# Side chains at the interface of a DUF1488 minibinder

The target is a DUF1488 domain-containing protein from Oxalobacteraceae.

Target sequence: MSQASTEVKVTKAGVGFSVCVEFVNRECFISNEALIKLASQMFTAIGPMKTFRELEPNITGVARRMVRAGVQGTPLQLTPNTFQ

Starting minibinder, 90 residues: SEEEKKELIKEFYKAQAEFFDKYWDDLEEVVEEFKKTKDLKWLKEKIKEKAKEKGVKPLEILAIIFWIGDIGEDSILSENPEKLIKKLLN

Predicted structure:
């Protein structure tokens, strides 16, 4: 828990972040394509950091649900197909 | 109007999805120079120049510049990116 997740890393390919579920800290990565899809549906922000911060509760909520469902991978990959 | 805003934003994201990887390195230099100078007139002219060079619309260049410029904590995107878009494409 203690090493969650206040640190967000924007890269050329997307945004890295962490979630903590039941004392398990899980590395996550949301692709630029997924961020672009979310931003276009919400009509809210147009950059990767602003989109991630604006939609962070939604993105981290989805990531936590994936962890609870047993989705594998390190980092946990959030892609356009992750979001409907 | 809100409809015009929505259409502009959709066009922005379409350009980002289509051209994102193609022009990144070239446009990254433009963003870094703008961060140093904050010269909107220069940026406006540079956008026109790059659009002509690459055979695309200025909006398509701007969309990628905005994505690159929002990396890290010193984003070039203001609180109201619509105003910035109007200044740069006017």
């Amino acid at each position: 828990m203690s090493q969650a997740s206040t640190e967000v890393k924007v890269t050329k390919a997307g945004v890295g972040f962490s979630v903590c579920v039941e004392f398990v800290n899980r590395e996550c990565f949301i692709s630029n394509e997924a961020l672009i899809k979310l931003a276009s549906q919400m009509f809210t922000a147009i950059g990767p950091m602003k989109t991630f911060r604006e939609l962070e509760p939604n993105i981290t909520g989805v990531a936590r649900r994936m962890v609870r469902a047993g989705v594998q991978g390190t980092p946990l990959q959030l892609t356009p197909n992750t979001f409907q | 109007s809100e409809e015009e805003k929505k259409e502009l934003i959709k066009e922005f994201y379409k350009a980002q999805a289509e051209f994102f990887d193609k022009y990144w390195d070239d446009l990254e230099e433009v963003v870094e120079e703008f961060k140093k100078t904050k010269d909107l007139k220069w940026l406006k002219e540079k956008i026109k120049e790059k659009a002509k060079e690459k055979g695309v619309k200025p909006l398509e260049i701007l969309a990628i510049i905005f994505w690159i410029g929002d990396i890290g904590e010193d984003s070039i995107l203001s609180e109201n990116p619509e105003k910035l878009i109007k200044k740069l494409l006017n």

Every structure and change in binding described here is computed, not measured.

## Around the target's V10

Is I71L a gain, a loss or neutral for predicted binding? Neutral. At this binder loop position, leucine rests against the target's strand residue V10 just as isoleucine does, although the binder's Y13 loses a hydrogen bond to the backbone of target I46. The starting design remains the parent, the best design so far and the basis for the next trial.

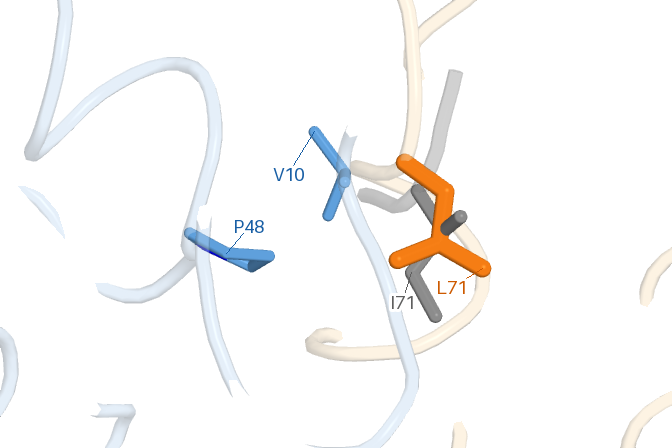
I71L beside target V10 and P48, with the old side chain gray, the new one orange and target residues blue. Dashes in these pictures mark polar contacts in a single prediction; only those that persist from model to model count as bonds in the text.

What is the expected affinity change for K5R+F20L+I71E? An increase, and this variant becomes the parent. In the binder's first helix, position 5 has no steady target contact before or after, and L20 takes over the contact with target N32. In the loop, E71 still meets target V10. Elsewhere, binder Q16 gains target I36, while binder L77 leaves target I46. These shifts do not reveal which substitution helps.

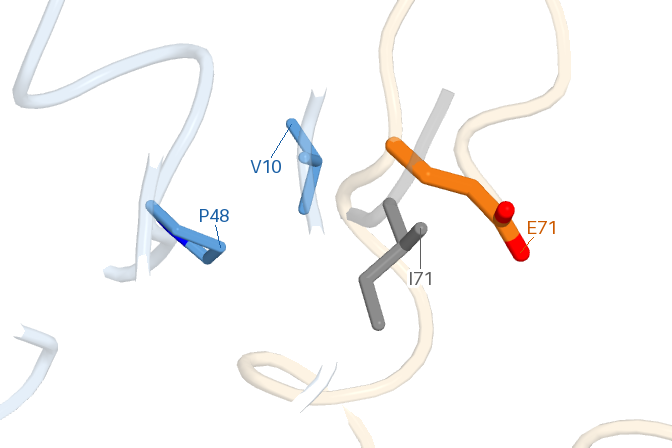
I71E, one of the trial's substitutions, with target V10 and P48.

## The target's I46 to K50 stretch

Does D70N improve predicted affinity? No, it drops. The binder's loop residue D70 lies along target G47 to K50 and hydrogen-bonds to the backbone of M49 and K50. Asparagine loses those bonds and only grazes the site. A helix's first turn exposes backbone NH groups, which probably suit a negative carboxylate better than a neutral amide.

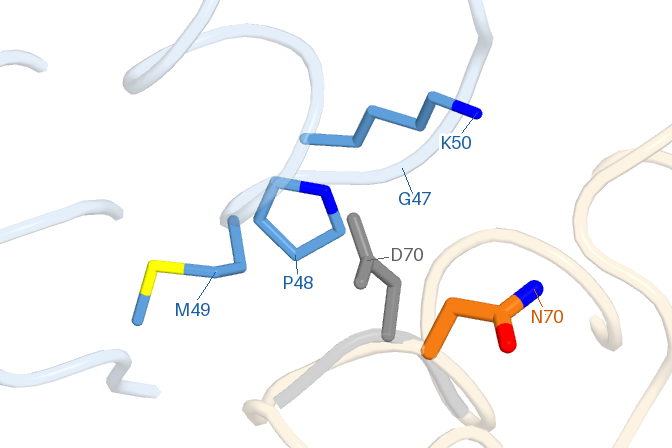
D70N with target G47, P48, M49 and K50.

True or false: F66M is predicted to bind less tightly than the parent? False; the model has it binding more tightly, so M66 is carried forward. Both side chains reach from the binder's third helix to target I46, but flexible methionine may fit that branched residue better than a rigid ring does. Binder Y13 also gains a hydrogen bond to the target backbone at A39, while binder Q16 loses one at I46.

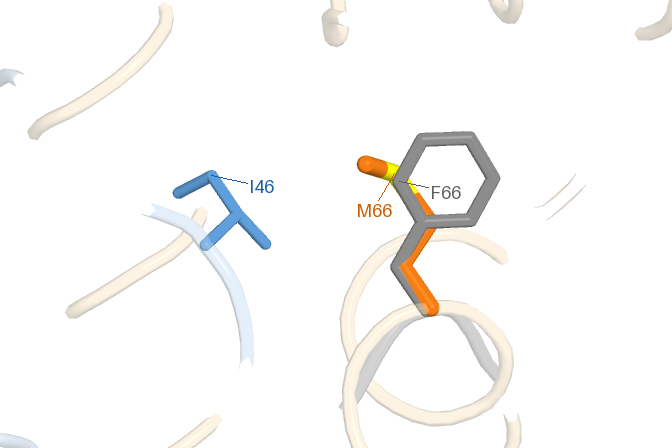
F66M next to target I46.

## The binder's first helix and position 70

Does Q16Y+W24K+M66F count as a gain, a loss or neutral for modelled binding? A large loss. Binder Y16 keeps the contact with target I36, and F66 the one with target I46. K24, however, hardly reaches target K12, where tryptophan had rested, and the two lysines may repel. Binder Y13 also rearranges, losing its bond to target A39 and its packing against I46. M66F undoes a favorable substitution, but this trial cannot apportion the damage.

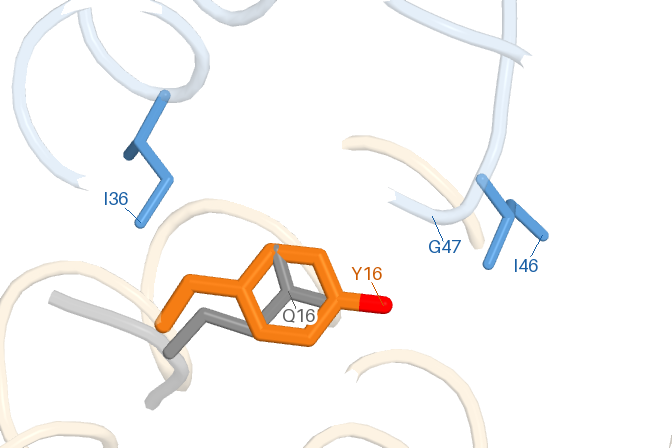
Q16Y with target I36, I46 and G47.

How is affinity expected to change with R5M+I9N+D70E? Hardly at all, so the parent stays. Binder M5 gives up a faint contact with target F43, and N9 shifts from target F43 to I46. E70 keeps aspartate's packing and its bonds to the backbone of target M49 and K50. That fits a preference for a carboxylate here, though the substitutions could be offsetting one another.

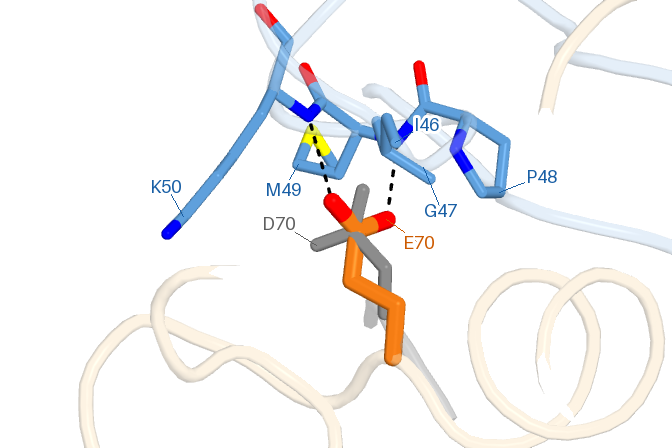
D70E alongside target I46 to K50.

Could D70L improve predicted affinity? No, it falls sharply. Leucine touches target I46 and G47, but its side chain cannot accept hydrogen bonds from M49 and K50. Binder M66 also loses target I46, and binder Y13 its bond to target A39. As with asparagine, the likely cost is the missing carboxylate at the start of the target helix.

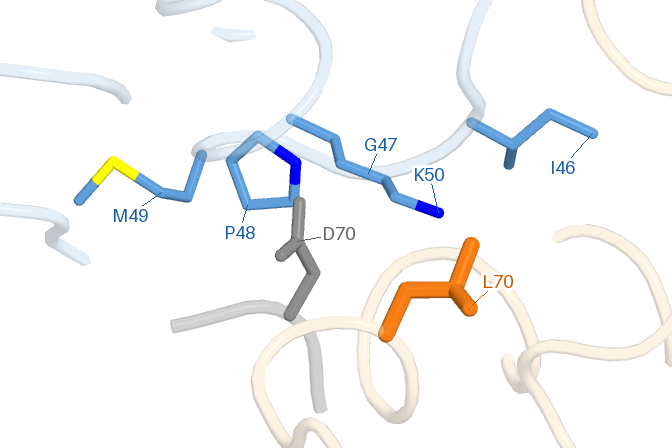
D70L alongside target I46 to K50.

## The target's N32, F43 and K12

Is it true that W67N is predicted to bind less tightly than the parent? True, and by a wide margin. From the binder's third helix, W67 hydrogen-bonds to target N32 and lies against N32, L35, I36, G47 and P48. With asparagine, the binder cannot be placed reliably, so there are no new contacts to read. A small polar group presumably cannot replace a ring system spanning so much surface.

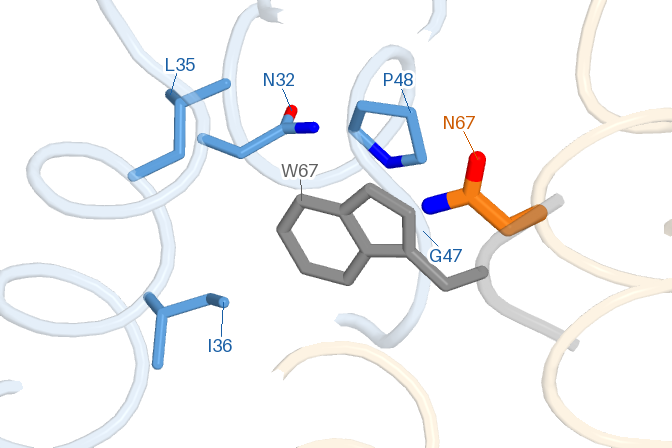
W67N with target N32, L35, I36, G47 and P48.

Gain, loss or neutral: what does K6W do to predicted binding? It is a loss. Lysine and tryptophan both reach from the binder's first helix to target F43. The larger ring finds no additional partner, but the contacts do not explain the decline.

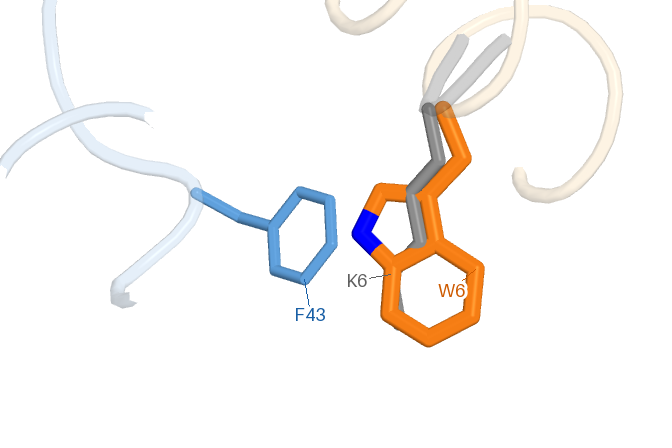
K6W next to target F43.

What change in affinity is expected from W24E? A decrease. Glutamate on the binder's first helix still touches target K12, and binder E28 even gains a salt bridge to that lysine. Tryptophan's broad face may suit lysine's hydrocarbon stem and positive tip better than an exposed opposite charge does.

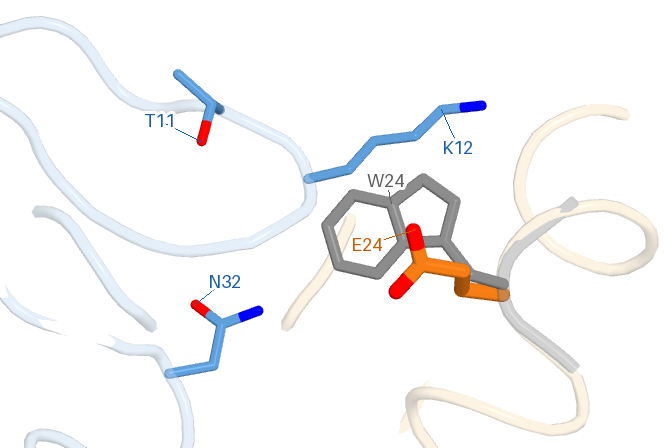
W24E with target T11, K12 and N32.

## Facing the target's I36 and V10

Does Q16M raise the computed affinity? No, it lowers it. Glutamine, in the binder's first helix, rests on target I36, whereas methionine turns to target I46. Binder Y13 picks up I36 but loses its hydrogen bond to target A39, so the more hydrophobic residue may be unsettling a useful arrangement.

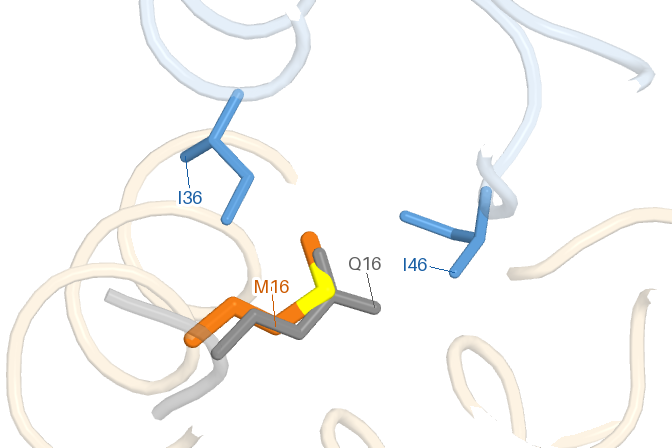
Q16M with target I36 and I46.

True or false: E71I weakens predicted binding? False; it is roughly equal, and E71 stays. Glutamate only brushes target M49 in this parent, while isoleucine settles against target V10 and P48 to no evident benefit. This reversal suggests that the earlier gain from K5R+F20L+I71E owed little to position 71.

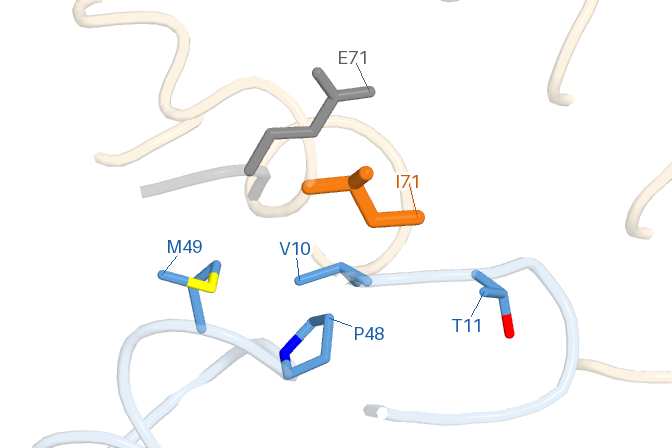
E71I with target V10, T11, P48 and M49.

## Along the target's F43 to I46 loop

Is I9Y a gain, a loss or neutral for computed binding? A large gain, making it the new parent. Isoleucine in the binder's first helix contacts only target F43, whereas tyrosine spans F43, T44 and I46. Binder Y13, a helical turn away, now meets F43 too. The paired aromatic rings probably cover this largely hydrophobic loop more completely.

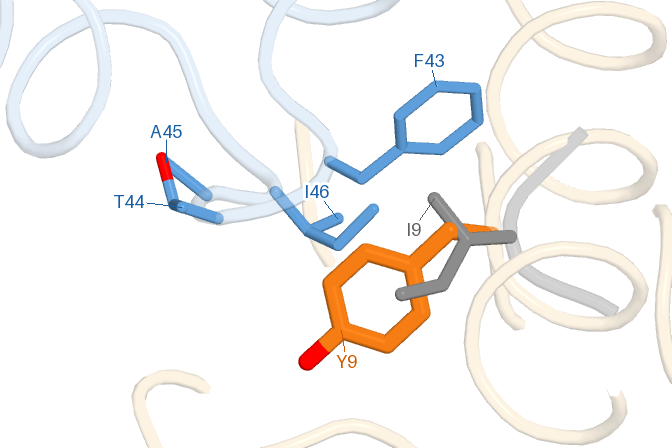
I9Y with target F43, T44, A45 and I46.

Which way is affinity expected to move with Y13M? Down. Methionine preserves the binder's packing against target A39, S40 and I46, but loses F43 and the hydrogen bonds to the backbone of A39 and A45. A new contact between binder Y9 and target A45 does not make up the difference. Tyrosine's advantage seems to be offering both a ring and a hydroxyl.

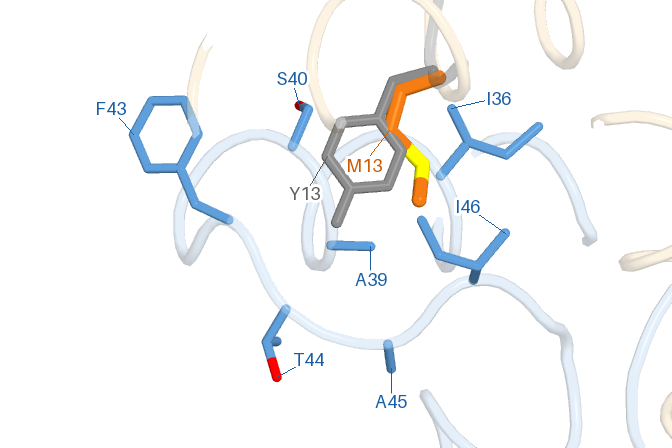
Y13M with target I36, A39, S40 and F43 to I46.

## The binder's fourth helix and preceding loop

Would P81Y improve predicted affinity? No, it declines. Proline in the binder's fourth helix sits against target I46, while tyrosine finds no lasting target contact. The backbone of binder S78 also loses its hydrogen bond to target K50, suggesting that compact proline helps position this segment.

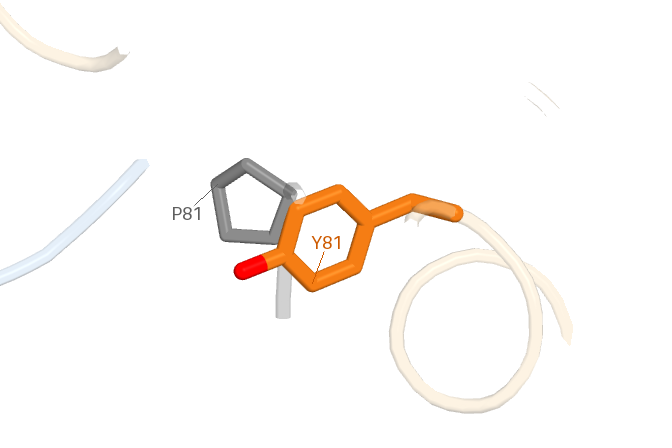
P81Y, with the old binder laid onto the new pose and no target residue close enough to draw.

Is it true that E71I loosens predicted binding now that the binder carries Y9? No, it is again about the same, and the parent keeps E71. Either side chain only skims target V10 and M49, as might be expected at a tolerant edge of the interface.

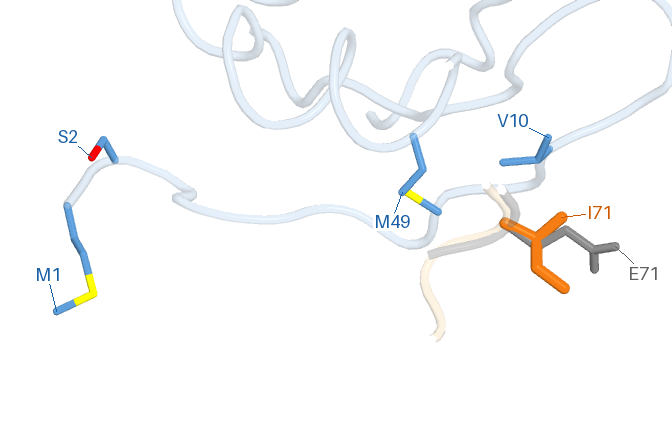
E71I with target M1, S2, V10 and M49.

## What this target wants from a binder

The best design carries K5R+I9Y+F20L+F66M+I71E. Its interface is confidently modelled, and its predicted binding is far better than that of the starting design.

Final sequence: SEEERKELYKEFYKAQAEFLDKYWDDLEEVVEEFKKTKDLKWLKEKIKEKAKEKGVKPLEILAIIMWIGDEGEDSILSENPEKLIKKLLN

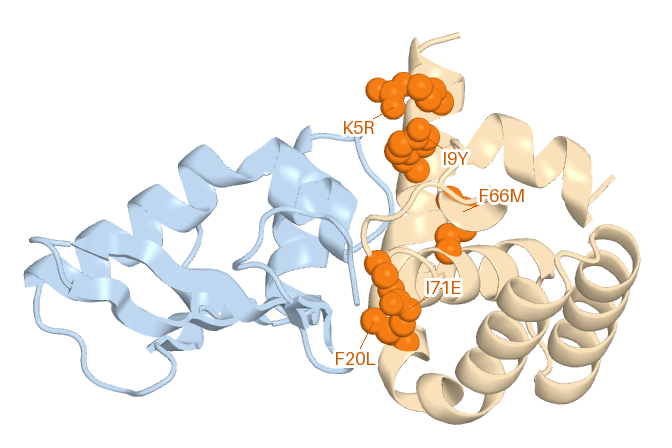
The whole final complex, with the target pale blue, the binder pale orange and side chains that differ from the start as orange spheres.

The predictions favor a binder that surrounds the target's F43 to I46 loop. Tyrosines at binder positions 9 and 13 cover it, with Y13 also bonding to the target backbone. Against target I46, methionine does better than phenylalanine at binder position 66, and proline better than tyrosine at 81.

They also favor two anchors on the binder: tryptophan at 67, bridging target N32 and P48, and a carboxylate at 70 for the backbone of target M49 and K50. Aspartate serves there, and glutamate appears tolerated, though it was tried only alongside other substitutions. Binder W24 and Q16 are worth keeping opposite target K12 and I36, while position 71 accepts isoleucine, leucine or glutamate.

The single substitutions most costly to predicted binding are W67N and D70L, so avoid stripping either anchor of its chemistry. Added bulk or hydrophobicity is no general remedy either, as K6W, Q16M and P81Y show. In these models, an extra ring pays off where it reaches more of the target and leaves nearby hydrogen bonds intact.